The binder covered a mostly helical surface of the host attachment protein from Brevundimonas, where alanines and leucines lie among charged side chains, with strand and loop residues at the margins. It was a minibinder of 73 residues. All structures and binding effects described here were computed, and only experiments could confirm them.

Target sequence: MVDIRTLLFVISDGGRARLVRRVPDGGGFVTVEEMDNGETLRALKAERAANPATRVFDSVGSGRHGTGKDDSDRLAKEAFVVEVADRAVALVRQDNLAAVYVAAPPGLMAPLRDRLAASVSVSGSLGKDLTKVPDLELGAWLEDARYASGSGD

Starting binder sequence: SNRPLTEEDRQRLESERQQIVNALAQGVPVDPRLKIRVFTLIRRFKRSPDPEVGREGDRAAEELREAYDRALQ

Predicted structure:
Amino acid sequence: MVDIRTLLFVISDGGRARLVRRVPDGGGFVTVEEMDNGETLRALKAERAANPATRVFDSVGSGRHGTGKDDSDRLAKEAFVVEVADRAVALVRQDNLAAVYVAAPPGLMAPLRDRLAASVSVSGSLGKDLTKVPDLELGAWLEDARYASGSGD
Amino acid sequence: SNRPLTEEDRQRLESERQQIVNALAQGVPVDPRLKIRVFTLIRRFKRSPDPEVGREGDRAAEELREAYDRALQ
């Protein structure tokens, strides 16, 4: 079994993230750092509403679907989870942690996990958006992380 | 990622923030990659343990908020 207290839990979607630790002896899980992509996403949305010409830039990549706001939002969300990964790596090193455990929606898992795995051990992952789950309820999802090496999905 | 922010980073924040402000004032579309870079850099400034750098991040965020508010009027 892995000592769950040596893990950093990286919980993220495209709009917010939480870095979470398991505290000793019945303390449960605690969020030690939060990150928020809201200003970026709000700026993209506000500009689309105010200036229809913005769609030309927001259609980076393929114009086949004609939904330029989706392309720029996707770009911003992918950049955000890379930022989250970089911050998590820094915290793992600062606190001498053993590994990370990742919880994210399936569509953001790859950019997040790949960035993390380049620098730190990834003990496991869960394809769920837990960003809105309060600290007191995280145990229902995360307590099994102590079996992460060898856990099936 | 935890490397200290440099004078070059400050200059880049100022230059790129000004590019967004100018584009908004002219009604010209803002490159989404530029937006993403600037807000990402602002978050790095706000997270700095140096209070002066943190205040620079807060000022940059406020100036962008004001520029977007003006563009919507």

The binder's second helix ran along this surface, with its third helix and two loops also making contact. Each trial altered the parent, meaning the best design up to that point, and was compared with it.

The first trial was S1Y+L72V. The binder's N-terminal S1 grazed target D86, and L72, in its third helix, rested on target A46. For this variant, binding probably deteriorated sharply. No reliable pose emerged, so there were no new contacts to inspect and neither substitution could be singled out.

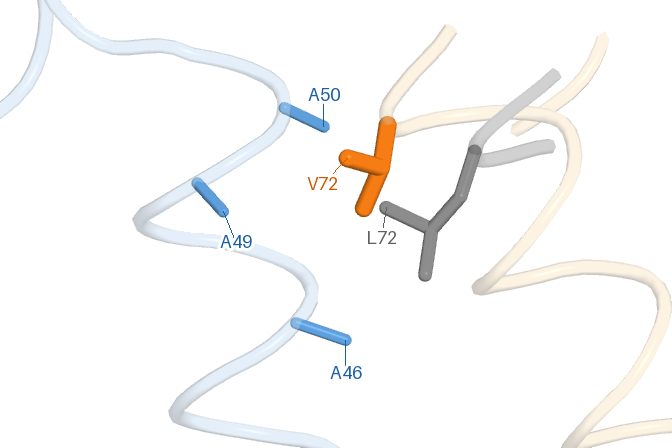
L72V beside target A46, A49 and A50, with the old side chain gray, the new one orange and target residues blue. These views use one predicted model apiece and draw its polar contacts as dashes; only those that persist from model to model count as bonds in the text.

L24H+L72F replaced a first-helix leucine that brushed target E47 and enlarged the leucine lying on target A46. The variant was predicted to be a worse binder than the parent. Its placement was uncertain. A polar histidine may have disturbed the binder's own packing, or the phenyl ring may have fitted poorly against the target helix.

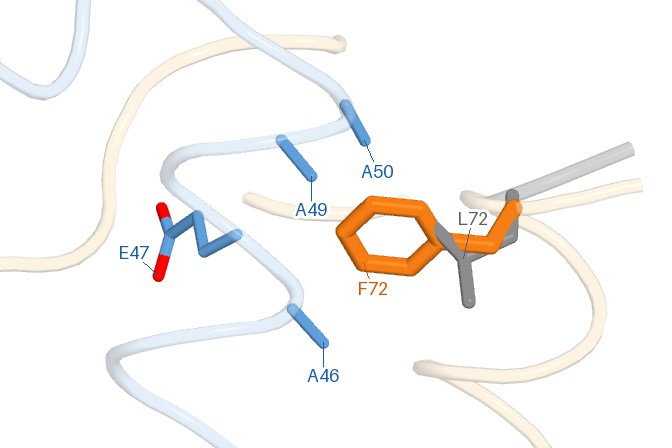
L72F near target A46, E47, A49 and A50, with the variant laid onto the parent's pose.

N2D added a negative charge to the binder's N-terminal loop, where the asparagine touched target A90. In the model, it looked like a better binder than the parent. D2 kept that contact and also lay against target R87, forming a salt bridge, while binder S1 gained a hydrogen bond to target D86 involving the backbone. Aspartate is nearly the same shape as asparagine, so the charge pairing was the likely benefit. N2D was carried forward.

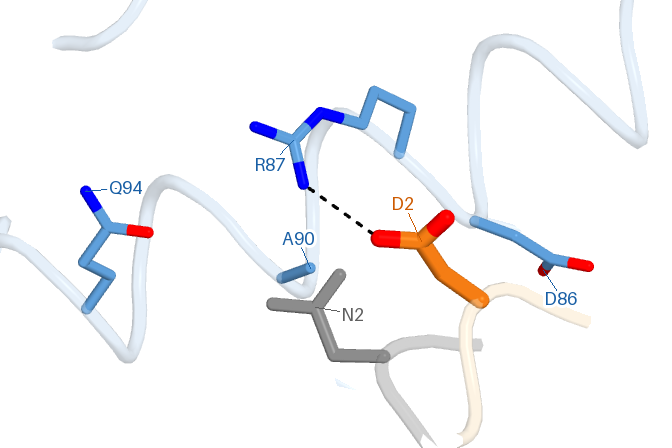
N2D with target D86, R87, A90 and Q94.

Y68N+L72V shrank two side chains of the binder's third helix: Y68 lay on target A43, and L72 now lay on target A46 and A50. Predicted binding was enhanced by the pair. N68 only skimmed target A46 and E47, and V72 skimmed A50, but binder K35 gained a hydrogen bond to the backbone of target A43. Less bulk may have let the second helix settle differently. Both were kept, and valine at 72 was evidently acceptable without S1Y, at least alongside N68.

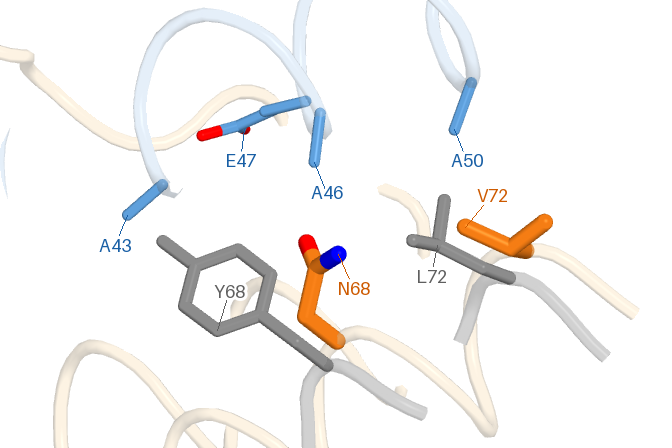
Y68N+L72V facing target A43, A46, E47 and A50.

Next came F39Y+N68F. F39, in the middle of the binder's second helix, covered target E39, T40 and A43, while N68 had only slight contact with target A46 and E47. The computed effect on binding was strongly negative. Y39 hydrogen-bonded to target E47, F68 leaned on the same glutamate, and the pose shifted. Binder V30 lost its backbone hydrogen bond and packing with E47, and binder P32 left target S72. New contacts, from binder I36 to target L44 and binder R47 to target E33, apparently did not compensate.

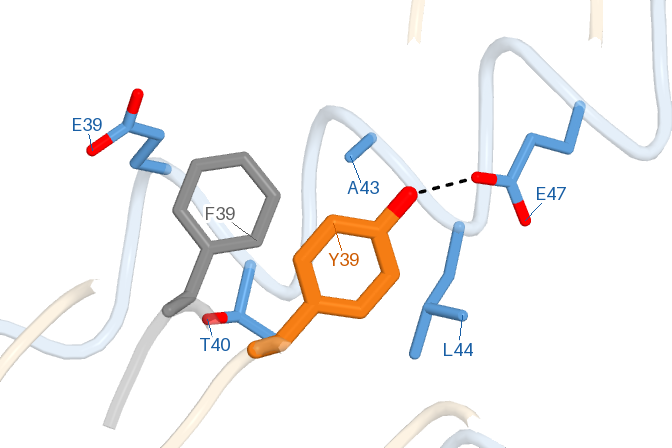
F39Y among target E39, T40, A43, L44 and E47.

K35I+F39Y changed neighboring turns of the binder's second helix. K35 had a salt bridge to target E47, a hydrogen bond to the backbone of A43 and contact with L44, and F39 covered target E39, T40 and A43. Binding probably became much weaker. The model could not place the binder with confidence, leaving open whether the lost lysine or the added hydroxyl mattered more.

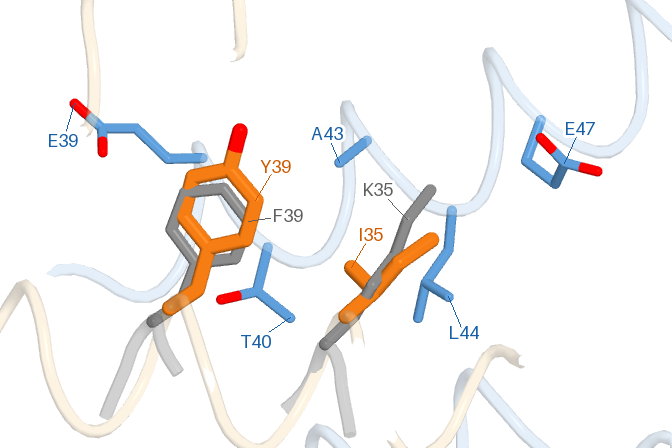
K35I+F39Y with target E39, T40, A43, L44 and E47.

In E16Y+P32I, the binder's first-helix E16 had no stable contact with the target, and P32, at the start of the second helix, sat against target S72. This was predicted to be a far worse binder than the parent. No dependable pose was found. A branched hydrophobic residue may suit that helix start poorly, but the tyrosine could equally have been responsible.

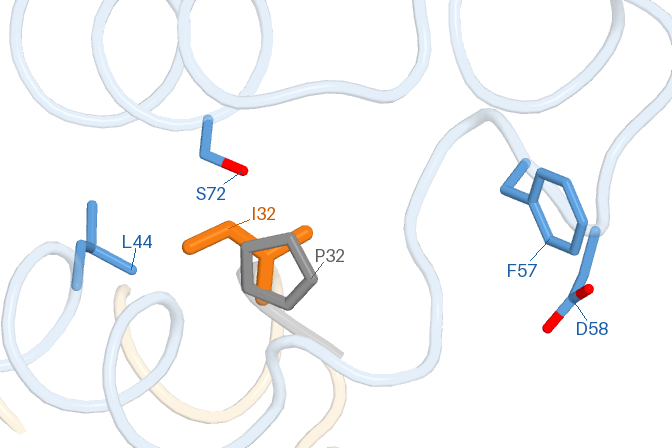
P32I near target L44, F57, D58 and S72.

V28Q+K35I paired a change at a binder loop valine, which grazed target E47 and N51, with removal of the lysine that contacted target A43, L44 and E47. The variant looked like a better binder than the parent in the prediction. Q28 remained peripheral, while I35 packed against target L44 and E47. Binder N68 and V72 gained packing on target A46 and A49, respectively. Hydrophobic cover for L44 may have outweighed an exposed salt bridge, although the substitutions were not separated. Both entered the parent.

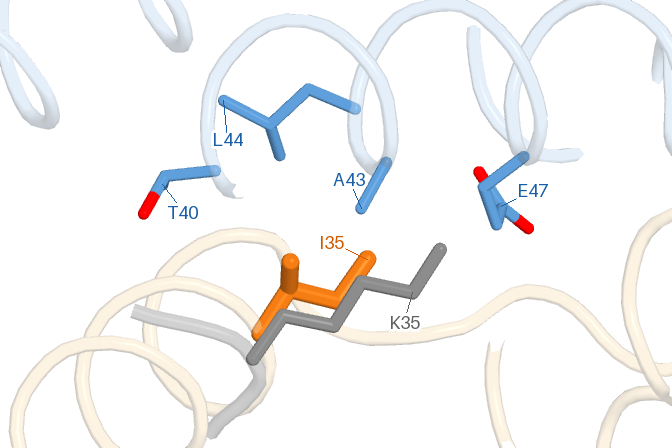
K35I against target T40, A43, L44 and E47.

R43H+R47Q replaced two arginines in the binder's second helix. Both formed salt bridges with target E83; R43 also hydrogen-bonded to target N37 and T40, and R47 lay near the like charge of target R87. Modelled binding was greatly diminished. The variant had no trustworthy pose. Histidine and glutamine are shorter and largely uncharged, so E83 presumably lost its partners, at a cost exceeding any relief near R87.

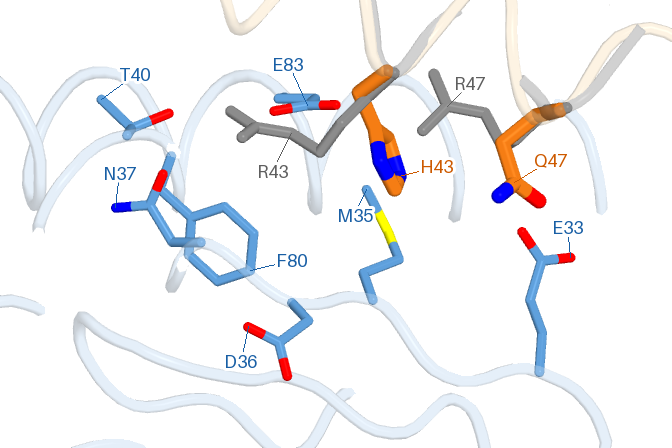
R43H+R47Q near target N37, T40, F80 and E83, with the variant laid onto the parent's pose.

Q28L+R43E altered the binder's loop glutamine at the fringe of target E47 and N51, and reversed the charge of the arginine linking target N37, T40 and E83. The predicted effect was strongly negative. Again the binder's position was unresolved. A glutamate facing target E83 would replace attraction with repulsion, which made R43E the likelier cause.

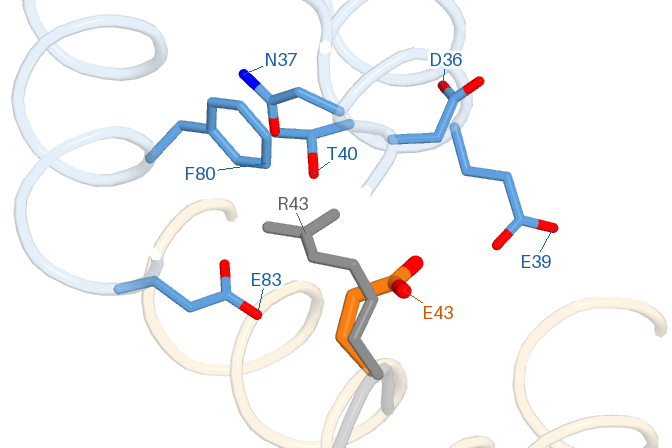
R43E near target D36, N37, T40 and E83, with the variant laid onto the parent's pose.

F39Y was then tried alone, adding a hydroxyl to the binder ring that covered target E39, T40 and A43. Binding probably deteriorated severely. Y39 turned up against target V23, away from its former site, and binder V72 lost target A49. In this parent, the original site may have offered no suitable environment for the hydroxyl.

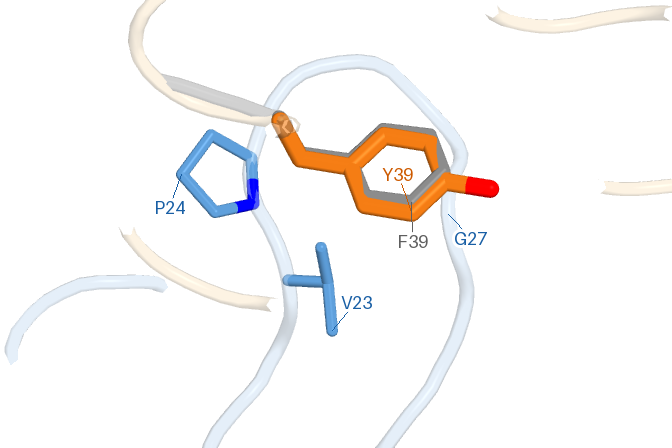
F39Y near target V23, P24 and G27, with the parent laid onto the variant's pose.

F39Y+N68F returned, now on a parent carrying Q28 and I35. Binder F39 lay on target E39, T40 and A43, and binder N68 on target A46. The variant was predicted to be a better binder than the parent. Y39 retained the phenylalanine's contacts, and F68 spread across target A43, A46 and E47, although binder R65 came near the like charge of target R42. Since F39Y alone had fared badly, F68 made the difference here, perhaps by holding the binder in register through broader packing. The pair's earlier result suggested that it also depended on I35, Q28 or both. Both substitutions were retained.

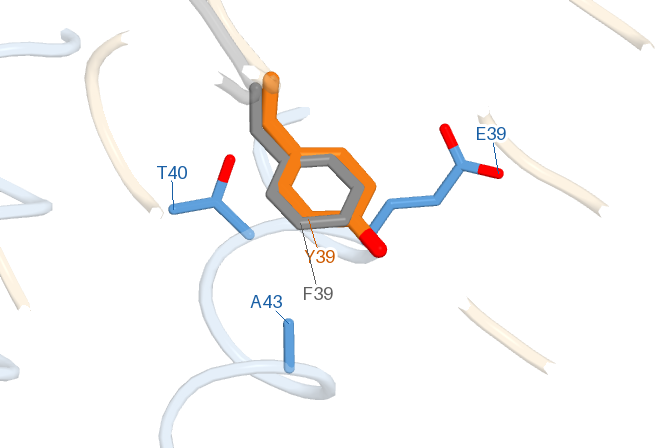
F39Y over target E39, T40 and A43.

V30H+A61Y enlarged two binder residues. Loop residue V30 packed against target E47 and hydrogen-bonded to it through the backbone, and A61, in the third helix, grazed target E39. The modelled variant looked like a much worse binder than the parent. H30 kept the backbone bond and added another hydrogen bond to E47, and Y61 packed on E39. However, binder K46 lost its salt bridge to that glutamate, and binder D2 its packing on target R87. The tyrosine may have crowded out the lysine, but the contacts did not clearly account for so large a drop.

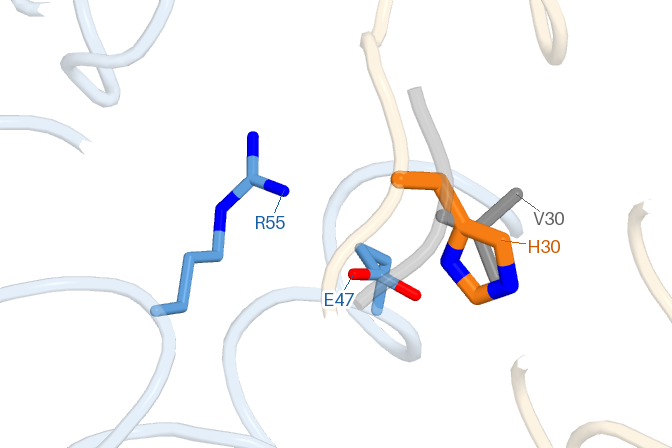
V30H beside target E47 and R55.

P29E+R65Y changed a binder loop proline resting on target T54 and the third-helix arginine lying against target R42. Predicted binding was essentially unaffected. E29 touched target N51 instead, and Y65 packed on R42 without the charge repulsion. These edge positions seemed tolerant, unless the two effects cancelled. The parent stayed.

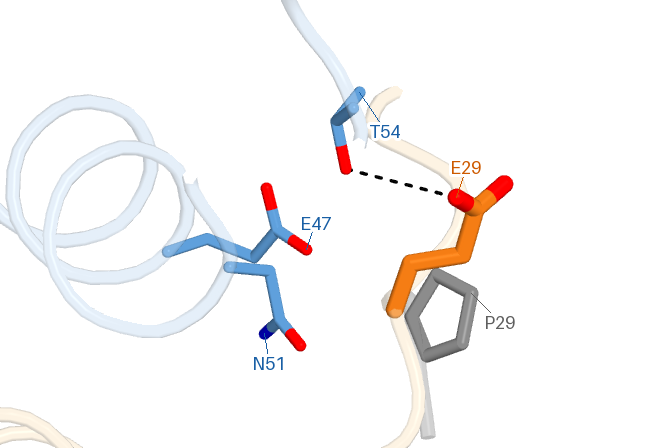
P29E with target E47, N51 and T54.

In Q28H+P32D, binder Q28 brushed target N51, and binder P32 sat against target T67 and S72. The computed effect was about neutral. H28 remained marginal, while D32 touched target L44 and hydrogen-bonded to S72 but approached the negative charge of E47. Aspartate suits the start of a helix, and its new bond may have offset the repulsion. Neither substitution was adopted.

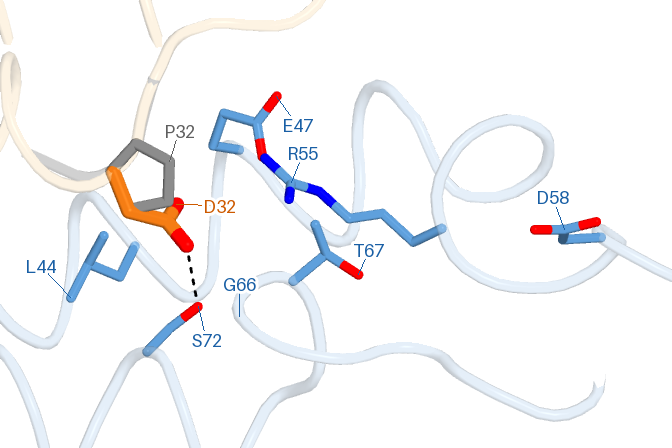
P32D among target L44, E47, T67 and S72.

R43L put a hydrophobic side chain in place of the binder arginine that bonded to target N37, T40 and E83. Binding probably weakened greatly. L43 packed on target M35, F80 and E83, and binder I36 and R44 gained contact with target L44 and E83, respectively, but the arginine's hydrogen bonds and salt bridge were gone. This single substitution indicated that packing could not replace that polar network, consistent with the histidine and glutamate variants.

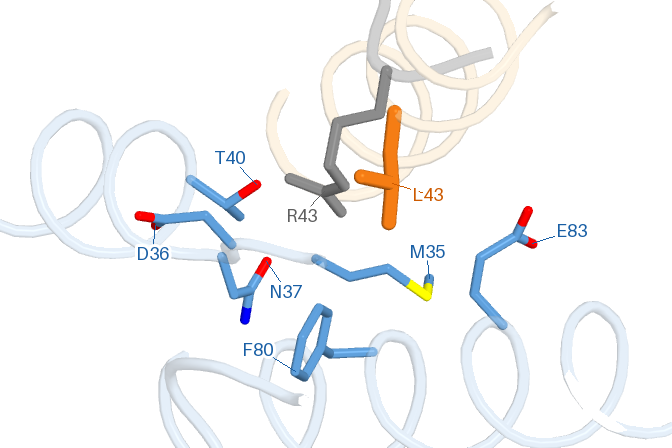
R43L with target M35, N37, T40, F80 and E83.

V72I slightly lengthened the binder valine lying on target A46 and A49. It was predicted to be about as good a binder as the parent. I72 reached target A50 as well, and binder R65 no longer had its charge close to target R42. The extra contact with this shallow alanine patch apparently added little, and valine stayed.

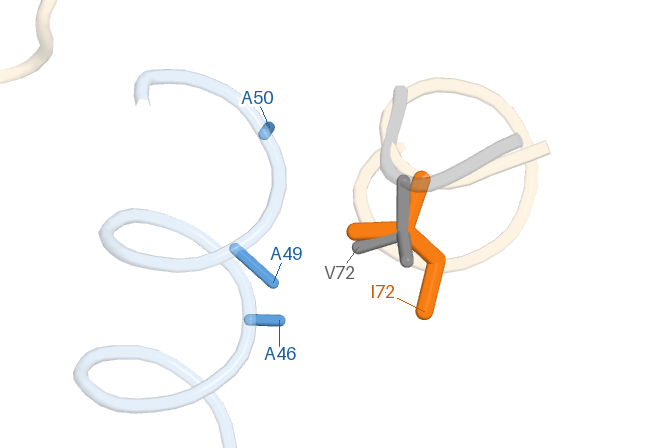
V72I over target A46, A49 and A50.

Q28N+R65E shortened the binder glutamine that skimmed target N51 and reversed the charge of the arginine against target R42. In the model, it looked like neither a better nor a worse binder than the parent. N28 still grazed N51, E65 found no stable partner, and binder D2 lost its packing on target R87. The salt bridge one might expect between E65 and R42 did not appear, which may explain the lack of gain. The parent was unchanged.

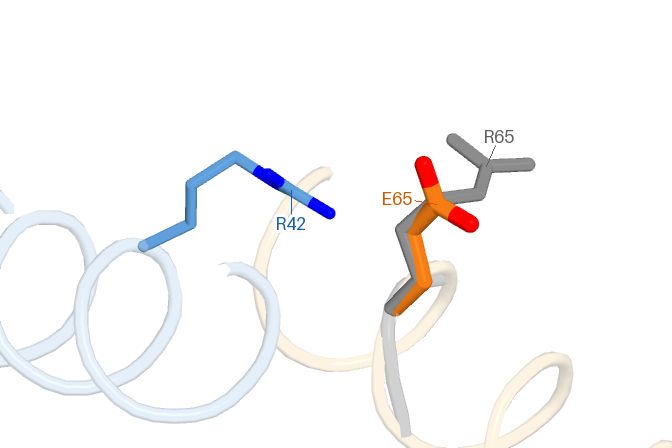
R65E near target R42.

I35A+K46E replaced the binder isoleucine packed on target L44 and E47 and the second-helix lysine paired with target E39. Predicted binding was diminished. A35 hardly reached L44, E46 made no lasting contact, and binder D2 lost its packing on target R87. Lost hydrophobic cover and a lost salt bridge were both plausible causes, and the variant was set aside.

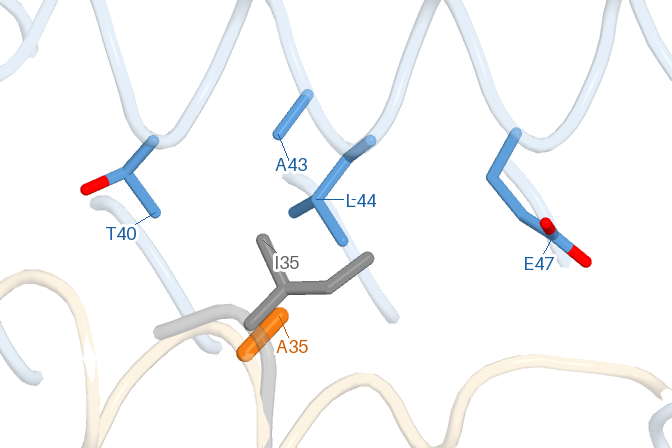
I35A with target T40, A43, L44 and E47.

The best design overall came from the second F39Y+N68F trial. Relative to the start it carried N2D, V28Q, K35I, F39Y, Y68F and L72V, and it was predicted to bind far better, with a confidently modelled interface.

Final binder sequence: SDRPLTEEDRQRLESERQQIVNALAQGQPVDPRLIIRVYTLIRRFKRSPDPEVGREGDRAAEELREAFDRAVQ

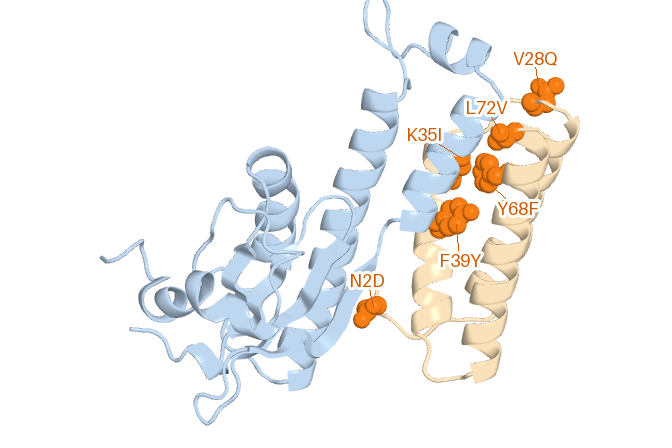
The final complex, with the target pale blue, the binder pale orange and side chains that differ from the start as orange spheres.

For this target, the predictions favored a hydrophobic center bordered by matched charges. The clearest requirement was arginine at binder position 43, reaching target N37, T40 and E83; every variant replacing it fared far worse. Aspartate at binder position 2, opposite target R87, was the only substitution predicted to help by itself. Binder K46, R47 and D69 paired with target E39, E83 and R42, respectively, though their individual worth was not isolated.

In the center, the favored design placed binder I35 on target L44, I36 on target L75 and A76, and aromatic rings at 39 and 68 around target A43. Valine or isoleucine served at binder position 72, and the backbone of binder V30 held target E47. Binder positions 28, 29 and 65 accepted several side chains, and 32 accepted proline or aspartate.

The predictions argued against tyrosine at binder position 39 without the support of F68 and the V28Q+K35I background, against enlarging 30 and 61 together, and against trimming 35 while reversing the charge at 46. They favored keeping the pose and its polar anchors over simply adding contacts, and judging each substitution among the neighbors it would actually have.